Designing a minibinder against a STAS-like domain-containing protein

The target is a STAS-like domain-containing protein from a Hyphomicrobiales bacterium.

Target sequence: MIRVLDIVPSADTTEQGLALLTHLLRGLRQEGDVVISFDGLRTATPSFVNASFVELLRDYPLEEIKRRVKVVKSTRLINEVIKERLFREAKLRAA

Starting binder sequence: MITKKEAKKIANKVIEKAKQLKNKDEKIVFVYKFLAAVIPYISEEIFDVMEKEFRKFIKELRKQ

All structures and changes in binding described here are computed predictions, not experimental observations.

1. What happens when the binder receives p.Ala36Gly, p.Phe47Leu and p.Arg62Gln? Predicted affinity decreases, so the starting design remains the current lead. In that design, Phe47 in helix 3 rests against target Thr22, His23 and Arg26, Ala36 in helix 2 grazes the target, and Arg62 makes no lasting contact. The variant cannot be placed reliably. Losing the aromatic ring or loosening a helix with glycine could each be responsible.

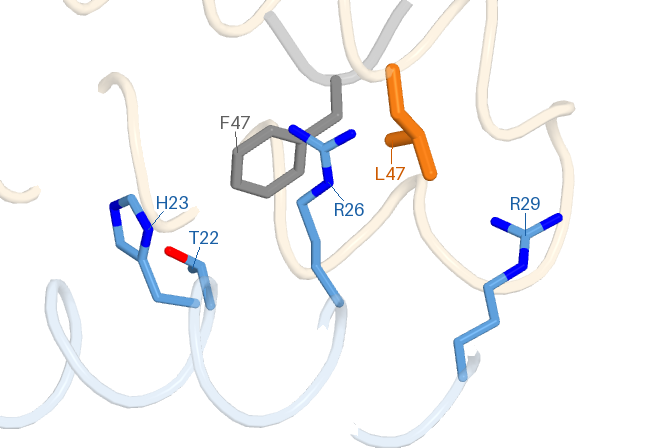
Binder change p.Phe47Leu, with the old side chain gray, the new one orange, and target Thr22, His23, Arg26 and Arg29 blue. In every panel, a dashed line is a polar contact in that particular model; the text follows the consensus of the predictions, so the two can differ.

2. How does p.Glu44Asp, in helix 3, fare? The modelled interface improves, and the change is carried forward. Like the glutamate, Asp44 lies against target Arg26 and hydrogen-bonds to Gln30, but it adds a salt bridge to target Arg29. The shorter side chain probably positions its charge better. Elsewhere, binder Ile39 gains packing against target Arg29, while binder Tyr32 loses its packing against target Thr22.

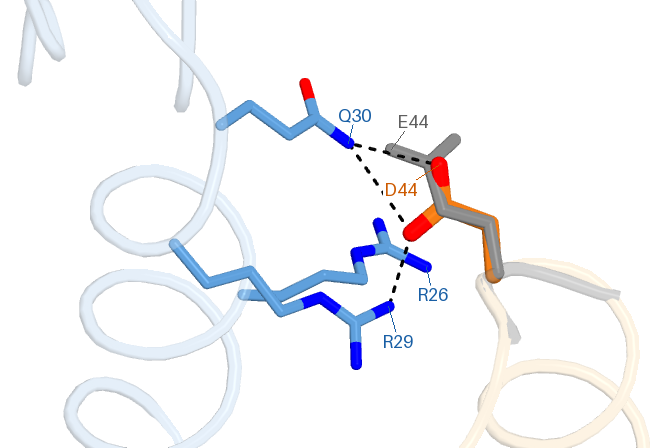
Binder change p.Glu44Asp with target Arg26, Arg29 and Gln30.

3. What do p.Val29Ile, p.Glu51Thr and p.Arg55Lys do together? Predicted affinity is lower, and none is kept. In helix 2, Ile29 covers target Glu15 and Leu18 as valine does. In helix 3, Thr51 loses the hydrogen bond to target His23, and Lys55 loses the one to the backbone of target Ile7. These losses seem to outweigh a new salt bridge between binder Asp44 and target Arg26.

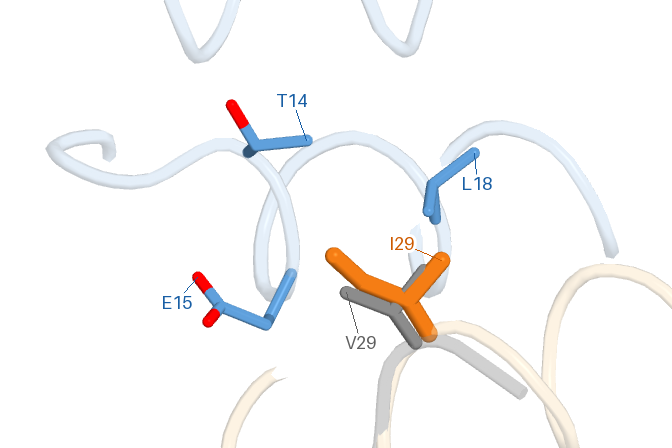
Binder change p.Val29Ile with target Thr14, Glu15 and Leu18.

4. What about just p.Glu51Thr and p.Arg55Lys? Predicted affinity decreases sharply relative to the current lead, which stays. The same hydrogen bonds disappear: threonine is probably too short to reach target His23, and the lysine only brushes target Asp6. The milder decline in round 3 suggests that binder Ile29 offers some compensation there.

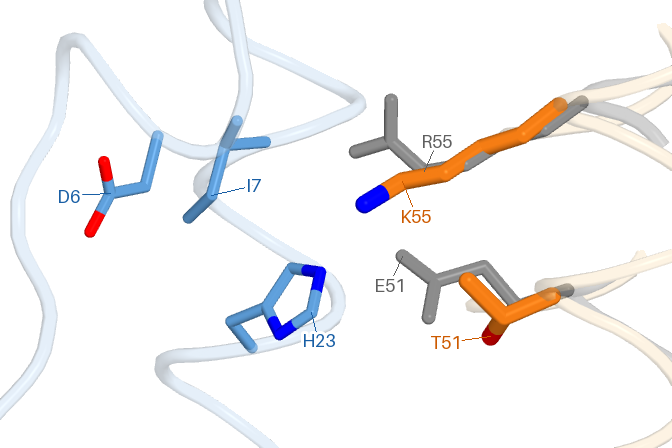
Binder changes p.Arg55Lys and p.Glu51Thr with target Asp6, Ile7 and His23.

5. What is the effect of p.Ile39Thr in helix 2? By the model, this design is far less likely to bind, and it is dropped. Ile39 nestles against target Leu25, Arg26 and Arg29. Threonine keeps the backbone hydrogen bond to target Arg29 but no longer packs against that residue. A smaller, polar side chain probably makes a poorer cover for the leucine and the arginines' hydrocarbon stems.

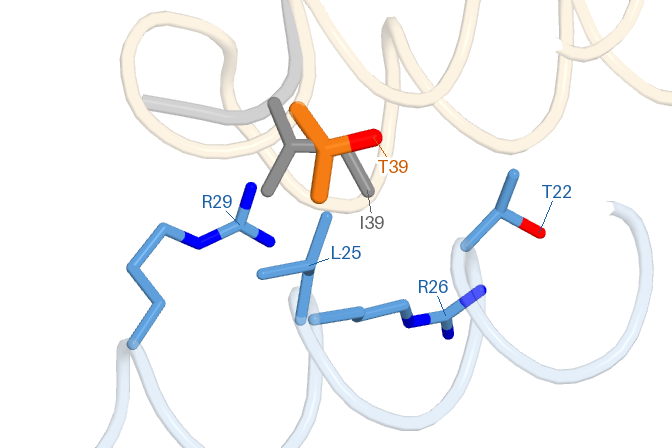
Binder change p.Ile39Thr with target Leu25, Arg26 and Arg29.

6. Where do p.Asp25Ser and p.Arg55Lys take the design? Predicted affinity increases greatly, and both enter the current lead. Asp25, in helix 2, holds a negative charge close to target Glu15, whereas serine offers that glutamate a hydrogen bond. Lys55 gives up the bond to target Ile7 and finds no stable partner. Relief of repulsion by Ser25 is the likelier cause, though it is not tested alone.

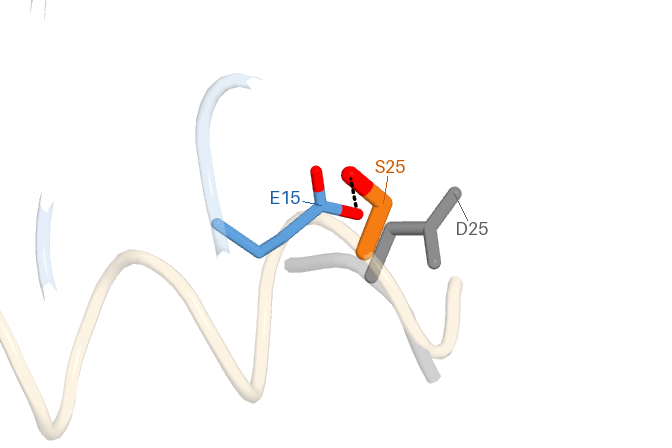
Binder change p.Asp25Ser with target Glu15.

7. How does the binder respond to p.Tyr32Glu, p.Phe47Tyr and p.Asp48Asn? The modelled interface deteriorates severely, and all are discarded. In the current lead, Tyr32 in helix 2 covers target Leu18 and Ala19, and Asp48 in helix 3 forms a salt bridge with target Arg26. No dependable arrangement emerges for the variant. A charge on a nonpolar patch, an added hydroxyl on binder ring 47 or the missing salt bridge could each contribute.

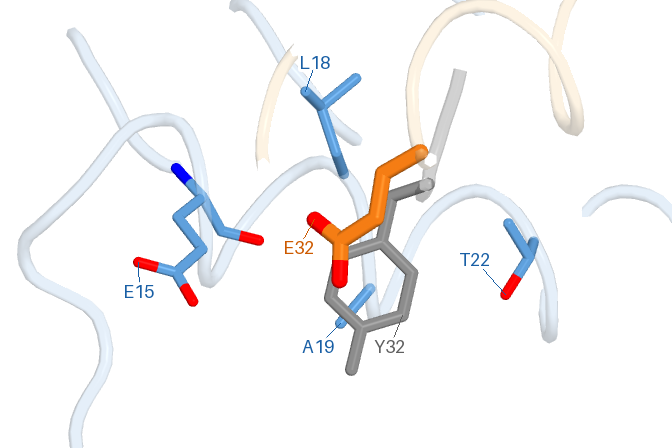
Binder change p.Tyr32Glu with target Glu15, Leu18, Ala19 and Thr22.

8. What follows from p.Lys33Asn, p.Asp48Ile and p.Glu51Tyr? Predicted affinity is much lower, leaving the current lead in place. These changes shorten the helix 2 side chain that leans on target Leu18 and remove the acids that engage target Arg26 and His23. Losing those polar pairings is a plausible cost, but the variant's position is too uncertain to reveal its contacts.

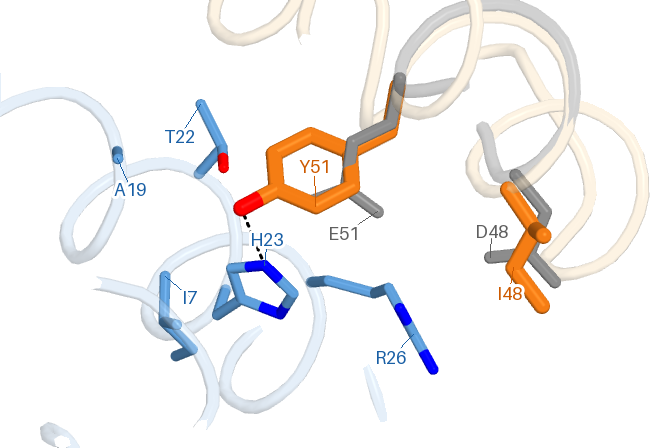
Binder changes p.Glu51Tyr and p.Asp48Ile with target Thr22, His23 and Arg26.

9. What does p.Lys33Arg do? Predicted affinity is about the same, so Lys33 stays. Arginine preserves the contact with target Leu18 and adds a salt bridge to target Glu55, but it also approaches the positive charge of target Arg58. Attraction and repulsion may roughly cancel.

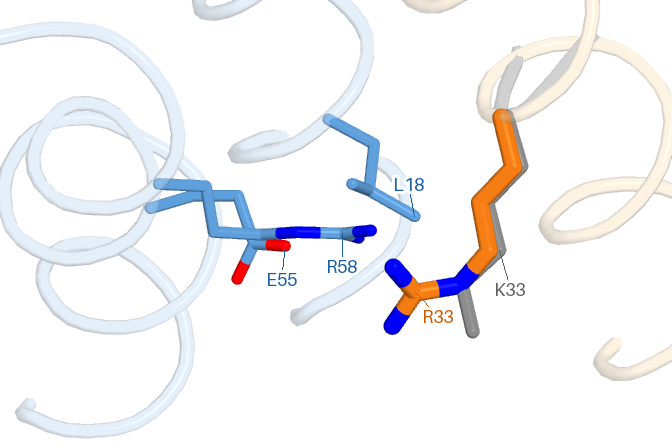
Binder change p.Lys33Arg with target Leu18, Glu55 and Arg58.

10. And if p.Gln20Lys accompanies p.Lys33Arg? The modelled interface is essentially no better or worse, and neither is adopted. Binder position 20, in helix 1, has no lasting target contact with either side chain. Arg33 again pairs with target Glu55, this time without the close approach to Arg58, so the salt bridge itself may simply be worth little.

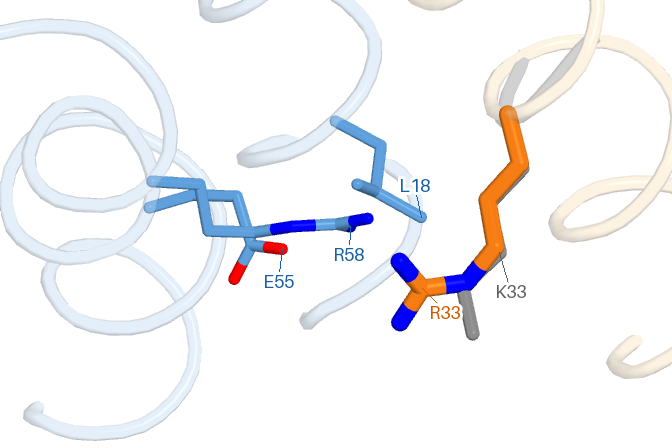
Binder change p.Lys33Arg beside target Leu18, Glu55 and Arg58.

11. How does p.Gln20Lys fare alone? Predicted affinity holds about level, and the current lead is retained. Neither glutamine nor lysine engages the target consistently from this spot on helix 1, which probably explains why the extra charge matters so little.

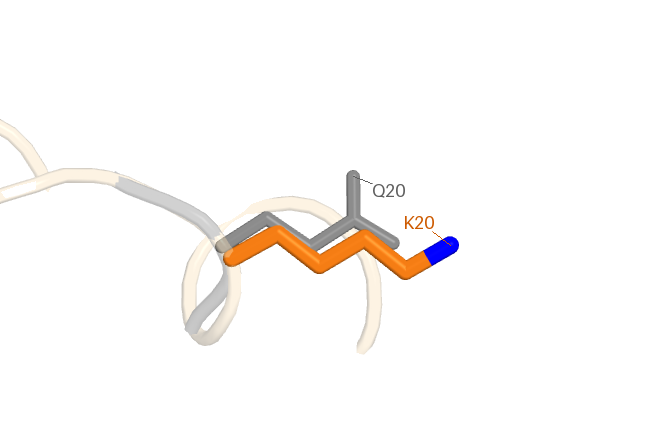
Binder change p.Gln20Lys, with no target residue near enough to draw.

12. What comes of p.Val29Gln, p.Phe47Trp and p.Asp48Glu? The design is much less likely to bind, by the model, and is set aside. Gln29 reaches target Thr14 and Glu15 as well as Leu18, and Glu48 keeps the salt bridge to target Arg26. However, Trp47 loses contact with target His23, and binder Asp44 stops packing against target Arg26. The larger ring may fit poorly, although its effect cannot be separated from the others.

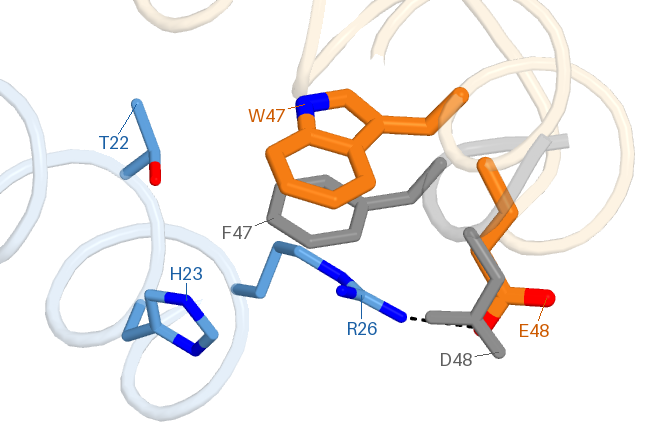
Binder changes p.Phe47Trp and p.Asp48Glu with target Thr22, His23 and Arg26.

13. What happens with p.Leu35Ile in helix 2 and p.Ser43Gln in the following loop? Predicted affinity decreases steeply, and neither is kept. Their own contacts look unchanged: Ile35 meets target Thr22, and Gln43 skims target Arg29. Elsewhere, binder Phe47 loses its packing against target Thr22 and His23, as does binder Asp44 against target Arg26. The helices may settle differently, at a cost that new contacts, including a hydrogen bond from binder Tyr41 to target Asp59, do not repay.

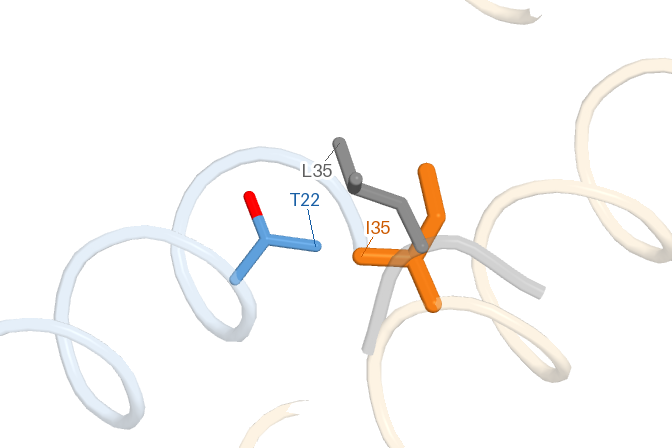
Binder change p.Leu35Ile with target Thr22.

14. How do p.Tyr32Leu, p.Ala36Lys and p.Ile39Glu affect the design? The modelled interface deteriorates greatly, so the current lead stands. The original helix 2 residues face a largely nonpolar stretch that includes target Leu18, Ala19, Leu21 and Leu25. The variant has no trustworthy placement, but adding charges here while removing an aromatic ring plausibly spoils the match.

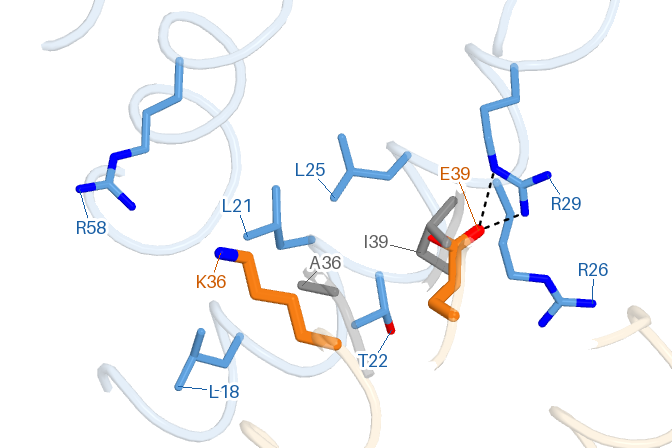
Binder changes p.Ile39Glu and p.Ala36Lys with target Leu21, Thr22, Leu25 and Arg29.

15. What results from p.Tyr32His? Predicted affinity is far lower, and tyrosine is retained. Histidine still lies against target Leu18 and Ala19, so the contacts alone do not explain the drop. Its smaller, more polar ring may bury this patch less effectively.

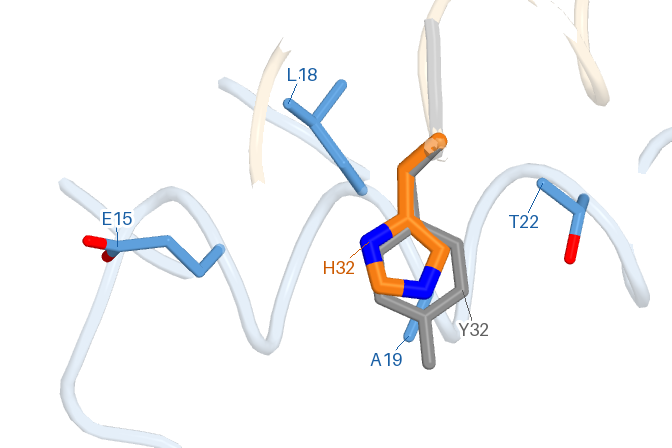
Binder change p.Tyr32His with target Glu15, Leu18, Ala19 and Thr22.

16. What about combining p.Val29Ile, p.Lys33Arg and p.Asp44Asn? Predicted affinity is higher, and all three join the current lead. Ile29 extends valine's contact with target Leu18 to Thr14 and Glu15. Arg33 stays on target Leu18, near the like charge of Arg58. Asn44 trades salt bridges with target Arg26 and Arg29 for a hydrogen bond to Arg29, still resting against Arg26. Rounds 3 and 4 hint that Ile29 helps, but no change is isolated here.

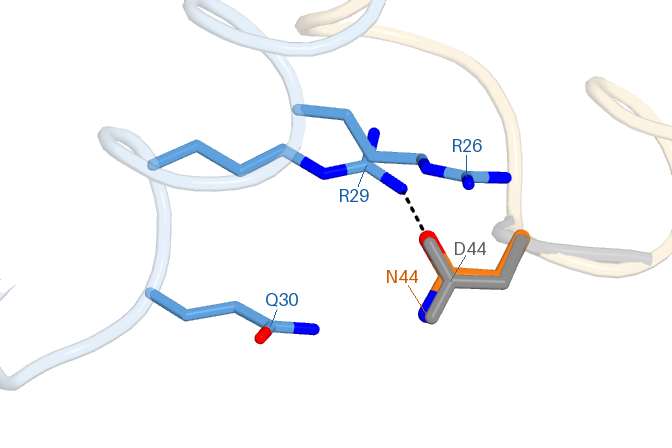
Binder change p.Asp44Asn with target Arg26, Arg29 and Gln30.

17. How does p.Tyr32Val fare? The model makes binding far less likely, and the change is discarded. Tyrosine spans target Leu18 and Ala19, whereas the valine variant yields no reliable complex. Valine is nonpolar but short and less suited to a helix, so it probably cannot replace the ring's broad surface.

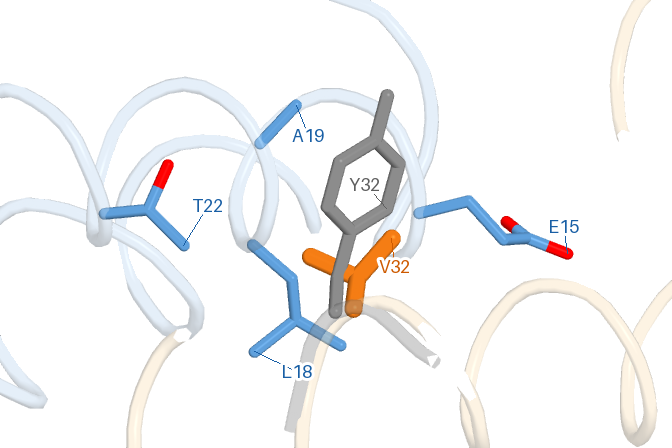
Binder change p.Tyr32Val with target Glu15, Leu18, Ala19 and Thr22.

The best design comes from round 16 and carries p.Asp25Ser, p.Val29Ile, p.Lys33Arg, p.Glu44Asn and p.Arg55Lys relative to the start. Its predicted affinity is far higher than the starting binder's, and its interface is modelled with confidence.

Final binder sequence: MITKKEAKKIANKVIEKAKQLKNKSEKIIFVYRFLAAVIPYISNEIFDVMEKEFKKFIKELRKQ

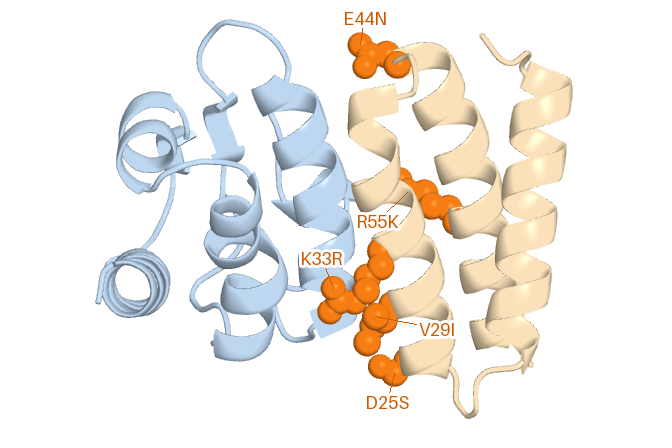
The final complex, with the target pale blue, the binder pale orange, and side chains that differ from the start as orange spheres.

What does this target want from a binder? Along helix 2, the predictions favor substantial, mostly nonpolar side chains: Tyr32 over target Leu18 and Ala19, and Ile39 against target Leu25, Arg26 and Arg29. Single changes support both. Combined changes also point to binder Ile29 and Leu35, and to a neutral hydrogen-bond donor, Ser25, beside target Glu15.

Along helix 3, they favor Phe47 against target Thr22, His23 and Arg26, with binder Asp48 and Glu51 engaging target Arg26 and His23 respectively, though none is varied alone. Binder position 44 appears to suit a short polar residue, aspartate or asparagine, that can bond to target Arg29. Binder position 33 accepts lysine or arginine, and position 20 glutamine or lysine.

The predictions argue against shrinking binder residue 32 or making residue 39 smaller and polar. More tentatively, they discourage an acid beside target Glu15, new charges facing the target's leucines, and any reshaping of the binder's Phe47 ring.